# Nanobody variants against a Streptomyces DSBA oxidoreductase

The target is a DSBA oxidoreductase from Streptomyces.

Target sequence: MSDSSPASDTPVLDVWCELQCPDCRTALEDLRALRARYGDRLEVRLRHFPLEKHKHSFAAAQAAEEAAAQGRLWPYAEAVLARVEELDRRGEPVLVEVARELGLDADEFDTALIDGRHILIVDADQAEGRAIGVTGTPTYVIGGERLDGGRSQEGLRERIEEIVDRLLQGGSS

Starting nanobody, numbered sequentially along the chain: QVQLQESGGGLVQAGGSLRLSCAASGSISSLEITGWYRQAPGKQREFVAISLGGKTYYAGSVKGRFTISRDNAKNTVYLQMNSLEPEDTAVYYCNVLENGRGYWGQGTQVTVSA

Predicted complex (target, then binder):
Amino acid sequence: MSDSSPASDTPVLDVWCELQCPDCRTALEDLRALRARYGDRLEVRLRHFPLEKHKHSFAAAQAAEEAAAQGRLWPYAEAVLARVEELDRRGEPVLVEVARELGLDADEFDTALIDGRHILIVDADQAEGRAIGVTGTPTYVIGGERLDGGRSQEGLRERIEEIVDRLLQGGSS
Amino acid sequence: QVQLQESGGGLVQAGGSLRLSCAASGSISSLEITGWYRQAPGKQREFVAISLGGKTYYAGSVKGRFTISRDNAKNTVYLQMNSLEPEDTAVYYCNVLENGRGYWGQGTQVTVSA
């Protein structure tokens, strides 16, 4: 509440992803490294961009939001992507299995996938992504710069680090 | 516990307007996070308009023609639909997030004739 909060000046890295995209597995590895390097000096946000070609991507986005509500977003997203081929074959039961394996409240998880508590944020994320030119995943936004990611984009994490470091120097001055 | 009731649907000619209402009752705090969805026969439900965190979002097909709003005194969410096209024909549903739970209405039919 005070006017001295550092959170208002903290750089934000937004990453549009969806949890049936294998390239997002690599993205989450990079995000783990970035979170470890910067700690609370960088806010990293997972933004949803479910792709129509992936039958379960919308359900997986809702599941990630429920995991976030239970304090386990990143472990959940990583675990789902580690089982992406199984998710492709078996669908939503895999989402619940991952939640249970991580000790999440599975009954609340089942309710959340049905009552629509997360659909508004998932659709809003996708709409915002489209408005800024996101056409695929992963796509990164930091410091006003959009970086289109993929398996073959060399040097992407280093570029993000350069931008973050510049923003942190500007905020400290 | 929240109950939602949509109204205001009906038959209208292309180019016309309708205003849908979603009246909320029960344990209502703010109606800060609300949206409208629609489902046409044989199609998946799609988002139409969302109000979230002081921002509004619209599907590309309705942007500039539809407006989401609310009246907190009446605990009611609205969708103003102008310049209606036959492709807008669908059952329209409201969705609200209250106290960490999502709620849906029963839907109201909108039919737009050529």

All structures and outcomes here are computed predictions about the binding interface, and none is measured.

1. The starting nanobody is the current lead. Its K55, in CDR2, grazes target E128, and its G102, in CDR3, brushes target D115, G116 and R117. If we make K55H/G102R, do we lose affinity? Yes, predicted affinity falls sharply, and the variant has no reliable placement on the target. Arginine may crowd the target loop or be repelled by its R117, but that effect cannot be separated from K55H.

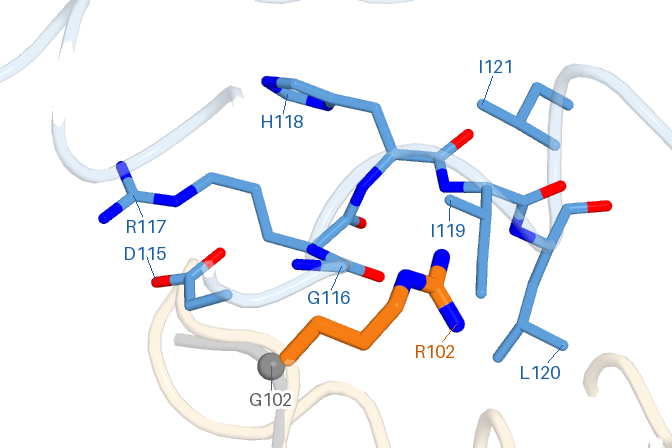
G102R overlaid on the earlier pose beside target residues D115 to I121, with the old side chain gray, the new one orange and target residues blue. Throughout, dashed lines are the polar contacts of just the one model drawn; some don't hold up in repeat predictions, and the text doesn't count them.

2. G102Q alone puts an uncharged, polar side chain on the glycine that skims target D115, G116 and R117. Can we order it without worrying about losing binding? No, binding is expected to drop steeply, and no convincing complex forms. Since glutamine carries no charge, the likelier problem is added bulk or the loss of glycine's backbone freedom.

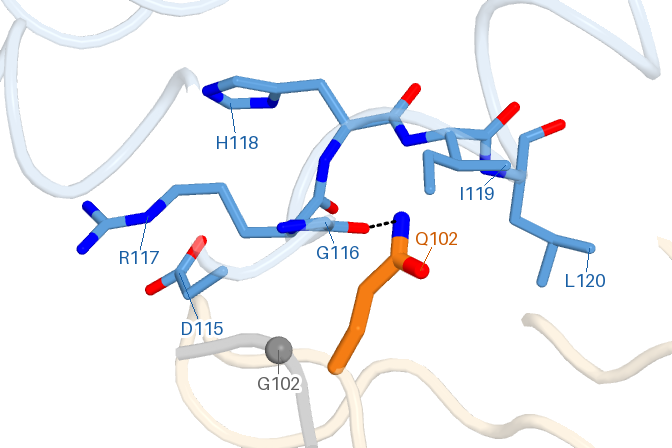
G102Q beside target residues D115 to L120.

3. Binder I50, in CDR2, rests against target L120, D123 and A124, while binder G102 lies at the edge of target D115 to R117. Does I50V/G102H leave affinity intact? No, predicted affinity drops heavily, and the binding position becomes uncertain. Valine removes a little nonpolar surface, but G102Q suggests that replacing the glycine could be enough to explain the loss.

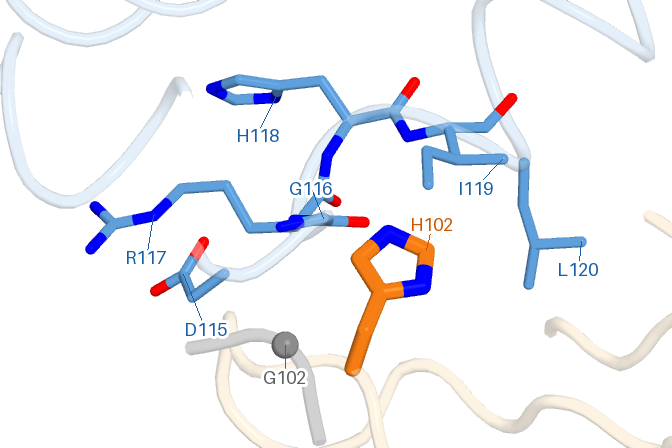
G102H with target residues D115 to L120.

4. Binder S30 and L31, in CDR1, make no lasting contact with the target. Does S30N/L31A outperform the current lead? Yes, it is predicted to bind better, and it becomes the current lead. Neither new residue engages the target. Elsewhere, binder I33 gains packing against target I121 and A124, binder Y57 trades target A124 for A131, and binder F47 loses target D123. The pair may act indirectly, by changing how CDR1 and the binding face settle on the target helix.

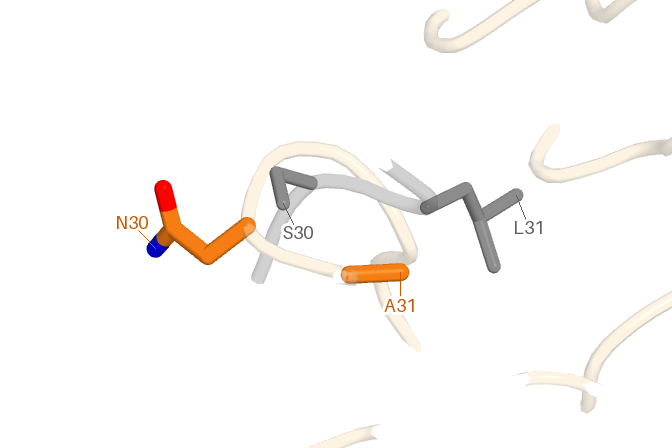
S30N/L31A, with the earlier binder overlaid on the variant's pose and no target residue near enough to draw.

5. Binder I50 still lies against target L120, D123 and A124, and binder G100, in CDR3, just reaches target H118. What is the verdict on I50D/G100F? Unfavourable, with much weaker predicted binding and no dependable pose. Aspartate would put a negative charge on a largely nonpolar patch next to target D123, itself negative. The bulky phenylalanine could also disturb CDR3, so either replacement may be responsible.

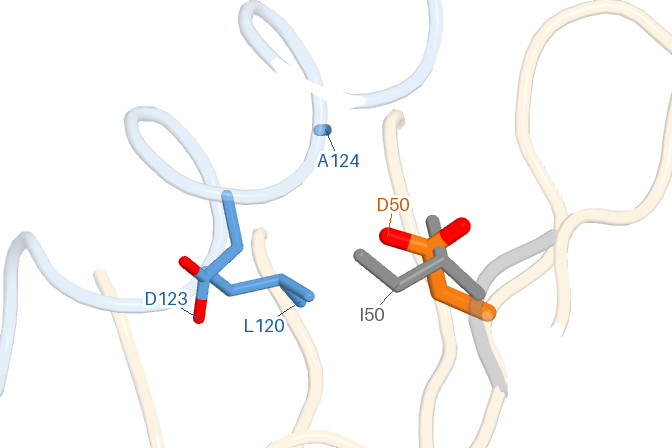
I50D overlaid on the earlier pose, with target L120, D123 and A124.

6. Binder L52, in CDR2, makes only glancing contact with target E128 in the current lead. Is binding increased, decreased or unchanged by L52S? Increased, according to the prediction, and L52S joins S30N/L31A in the current lead. The serine only brushes target A124, so new contacts do not explain the gain. A small polar residue may simply suit this rim better than a greasy one beside a glutamate.

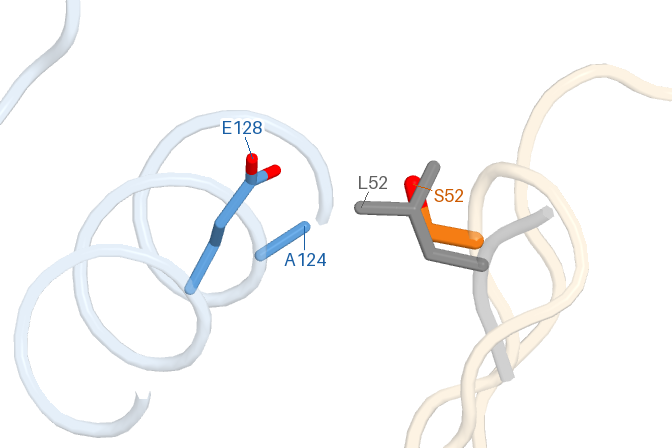
L52S with target A124 and E128.

7. Neither binder A31 in CDR1 nor binder N99 in CDR3 touches the target consistently. If we make A31L/N99S, do we lose affinity? No, predicted affinity is about the same, and the current lead stays. The new residues also lack stable contacts, though binder I33 loses its packing against target I121. Alanine at position 31 thus seems dispensable, at least alongside N99S.

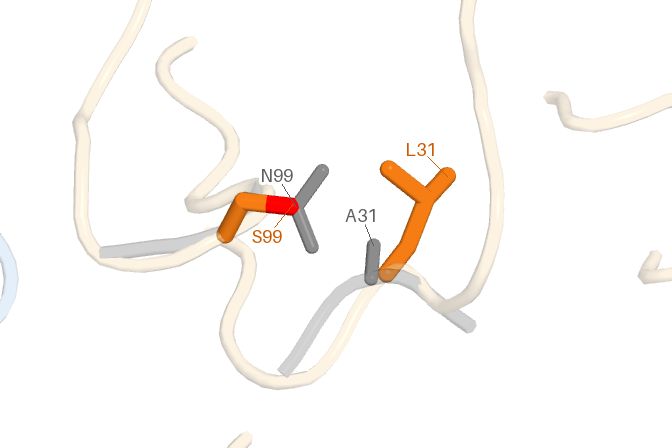
A31L/N99S, with no target residue close enough to show.

8. Binder Y57, in CDR2, lies across target A127, E128 and A131, and binder L97, in CDR3, leans on target I121. Can we order Y57R/L97Y without worrying about losing binding? No, predicted binding falls a long way, and the variant cannot be placed with confidence. Arginine gives up an aromatic ring, while tyrosine may be too large for the leucine's place. Their separate effects are unknown.

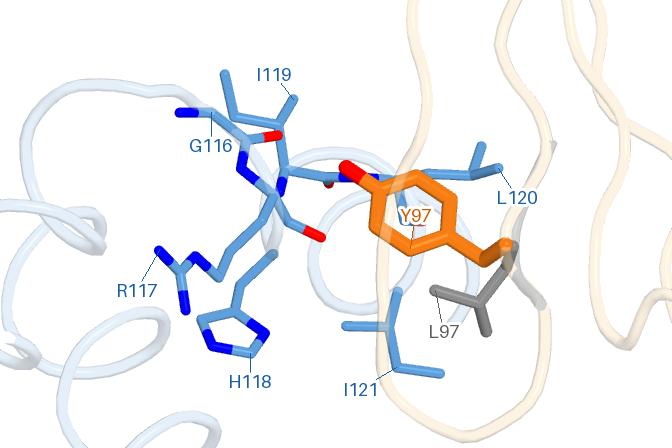
L97Y overlaid on the earlier pose, with target residues G116 to I121.

9. Y57Q changes only the binder tyrosine that covers target A127, E128 and A131. Does it leave affinity intact? No, computed affinity drops sharply, with no well-defined complex. Alanines leave a shallow, nonpolar stretch on a helix, which a broad ring probably covers much better than a flexible, polar glutamine.

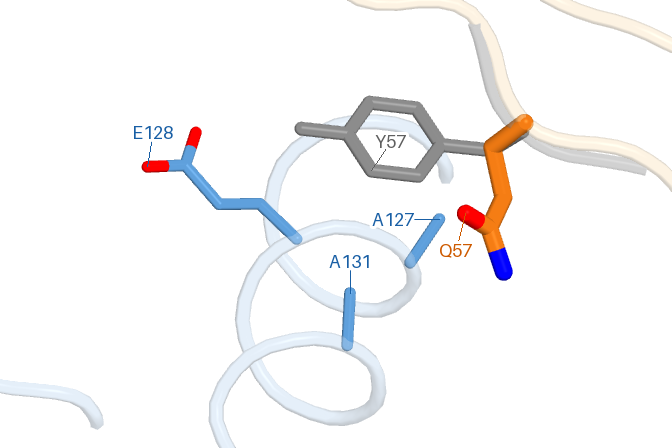
Y57Q overlaid on the earlier pose, with target A127, E128 and A131.

10. Binder I33, in CDR1, nestles against target L120, I121 and A124, while binder G100 grazes target H118. Does I33F/G100Y outperform the current lead? No, it is predicted to underperform badly, and its placement is unreliable. Phenylalanine keeps the nonpolar character but may overfill the space. As in variant 5, an aromatic residue at position 100 comes with another change, so neither can be blamed alone.

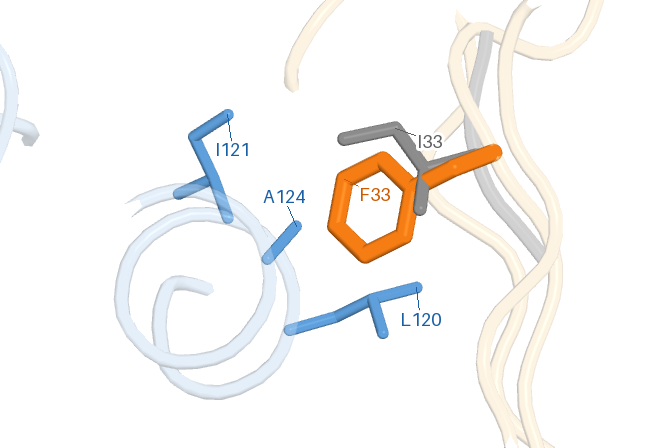
I33F overlaid on the earlier pose, with target L120, I121 and A124.

11. Binder I50 sits on target L120, D123 and A124, and in the current lead binder G102 forms a backbone-to-backbone hydrogen bond with target R117. What is the verdict on I50K/G102Y? Unfavourable, with far weaker modelled binding. The nanobody adopts a different pose, in which its K50 hydrogen-bonds to the backbone of target L113 and I114 and rests against I114, while its Y102 meets target F58 and I119. The original arrangement probably cannot hold one or both larger side chains, and the new contacts do not appear to compensate.

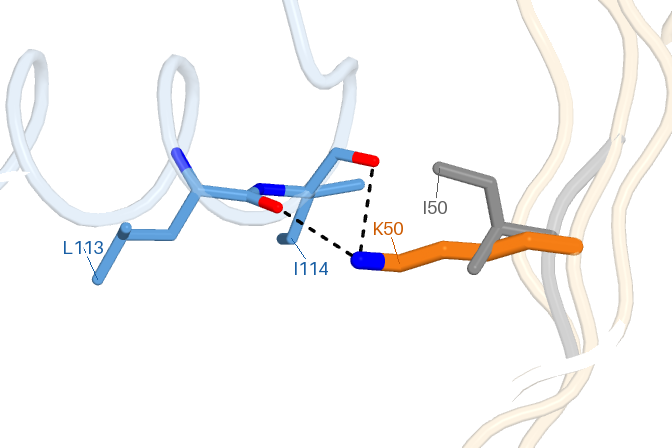
I50K with target L113 and I114, the earlier binder overlaid on the variant's pose.

12. In CDR3, binder V96 lightly touches target L120, and binder G102 holds its backbone hydrogen bond to target R117. Is binding increased, decreased or unchanged by V96W/G102D? Greatly decreased in the prediction, with no trustworthy pose. Aspartate might seem a natural partner for target R117, yet this variant fares like the others that replace the glycine. The large tryptophan may add crowding of its own.

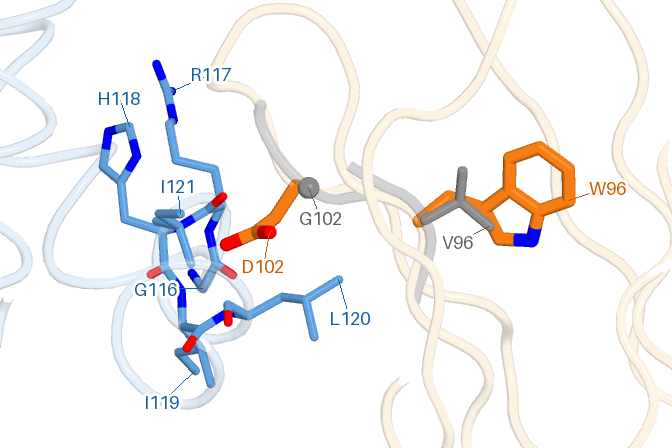
V96W/G102D overlaid on the earlier pose, with target residues G116 to I121.

13. Y57V puts a small, branched, nonpolar residue in place of the binder ring lying on target A127, E128 and A131. If we make it, do we lose affinity? Yes, predicted affinity falls steeply, and the nanobody finds no clear position. Together with Y57Q, this suggests that nonpolar character is not enough and that tyrosine's reach and flat face matter.

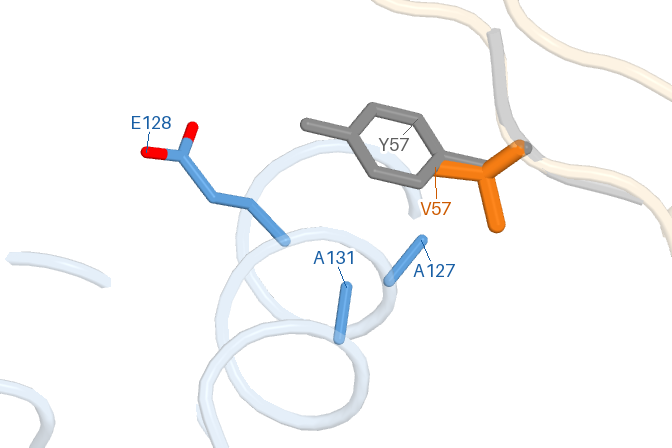
Y57V overlaid on the earlier pose, with target A127, E128 and A131.

14. In CDR1, binder N30 has no persistent target contact, and binder T34 only skims target L120. Can we order N30S/T34S without worrying about losing binding? Yes, binding is predicted to hold steady, though the current lead is kept. Binder S30 stays out of the interface, and S34 keeps the same light touch. Neither the asparagine nor threonine's extra methyl group appears essential in this combination.

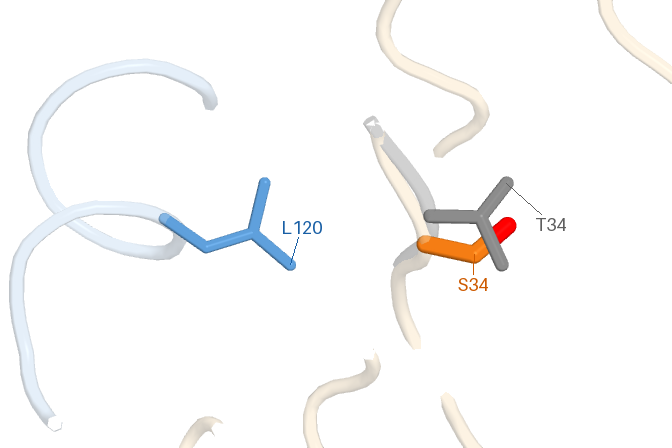
T34S with target L120.

15. Binder G53, in CDR2, makes no regular contact with the target. Does G53R leave affinity intact? Yes, predicted affinity is essentially intact, and the current lead stays. The new arginine comes near target R45 and R47, which share its positive charge. Any repulsion seems to cost little, perhaps because a flexible side chain at the rim can remain surrounded by water.

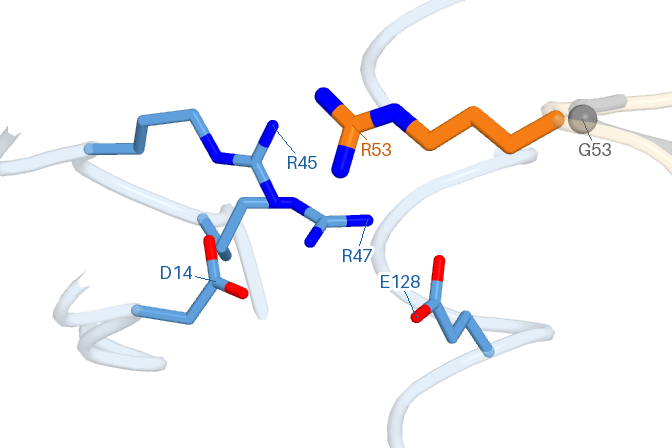
G53R with target D14, R45, R47 and E128.

16. Binder G35, at the end of CDR1, is in faint contact with target L120. Does G35F outperform the current lead? No, it underperforms by a wide margin in the prediction, and no credible complex emerges. The absence of a side chain here probably leaves room for target L120 among binder I33, Y37 and I50, and a phenyl ring would compete for that room.

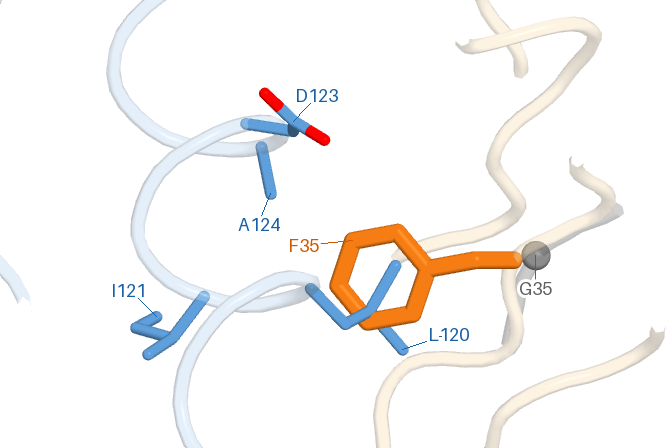
G35F overlaid on the earlier pose, with target L120, I121, D123 and A124.

17. G102A adds just a methyl group to the binder glycine whose backbone hydrogen-bonds to that of target R117. What is the verdict? Unfavourable, with much weaker predicted binding. The alanine rests against target R117, but the backbone bond is gone. Neighbouring binder R101 also loses its salt bridge to target D115 and no longer lies against the like-charged target R117. Even a methyl seems to upset this stretch of CDR3, suggesting a need for glycine's small size or the backbone angles it allows.

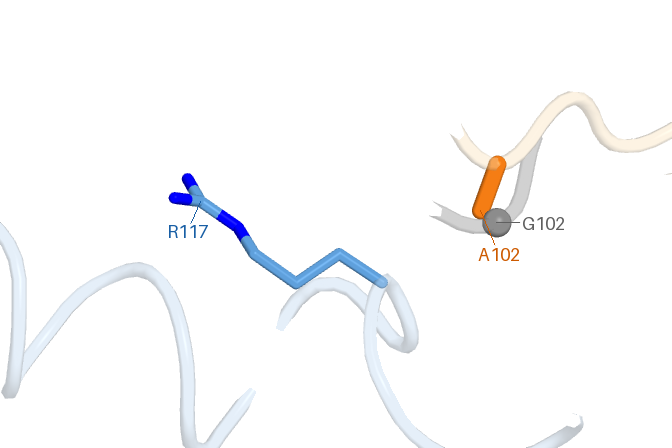
G102A with target R117.

18. T34M puts a longer, nonpolar side chain on the binder position that grazes target L120. Is binding increased, decreased or unchanged? About unchanged, as modelled, so the replacement is not carried forward. Methionine touches target L120 as lightly as threonine and serine do, which suggests that this side chain contributes little to the interface.

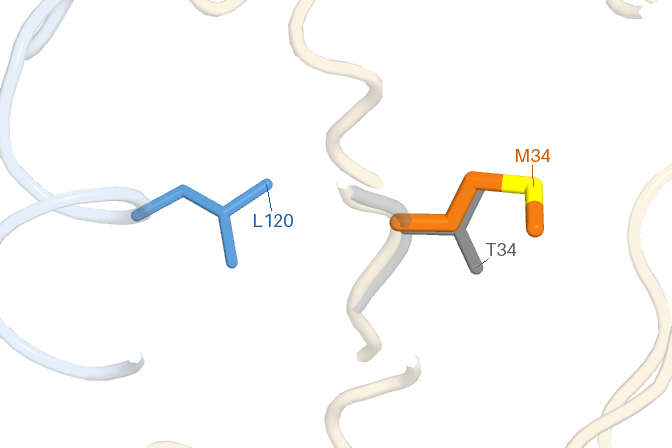
T34M with target L120.

The best design overall is S30N/L31A/L52S, from variants 4 and 6. It is predicted to bind far better than the starting nanobody, with a confidently modelled interface.

Final sequence: QVQLQESGGGLVQAGGSLRLSCAASGSISNAEITGWYRQAPGKQREFVAISSGGKTYYAGSVKGRFTISRDNAKNTVYLQMNSLEPEDTAVYYCNVLENGRGYWGQGTQVTVSA

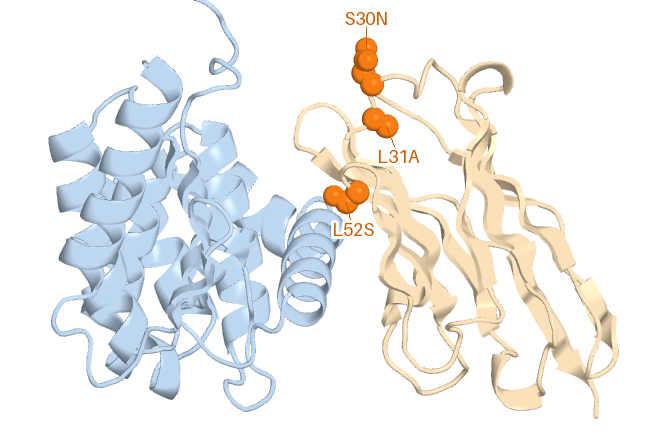
The whole final complex, with the target pale blue, the binder pale orange and the side chains that differ from the start as orange spheres.

The predictions favour a binder that covers the target's helical face from I119 to A131 and holds the adjoining stretch from D115 to R117. At the centre, medium-sized aliphatic side chains suit the largely nonpolar surface: binder I33 and I50 share target L120 and A124, and binder I33 and L97 meet target I121. Farther along, binder position 57 favours tyrosine over glutamine or valine for covering target A127, E128 and A131.

Other contacts come from residues that no variant tests. Binder Y37 lies against target I119 and L120 and hydrogen-bonds to target D123, while binder N95 touches target L120. Binder W104 rests on target I119 and hydrogen-bonds to the backbone of target G116, and binder R101 pairs with target D115.

The predictions also favour leaving space. Glycine is preferred at binder 102, where the backbone bonds to target R117 and even alanine is costly, and over phenylalanine at binder 35. Charges at binder 50 and aromatic rings at 33, 96, 97 or 100 are best treated as risks, although each appears only in a double replacement. Binder 34 and 53 tolerate the changes tried. The predicted gains come from the periphery, with serine at binder 52 and the N30/A31 pair, while the central side chains and close-fitting glycines stay in place.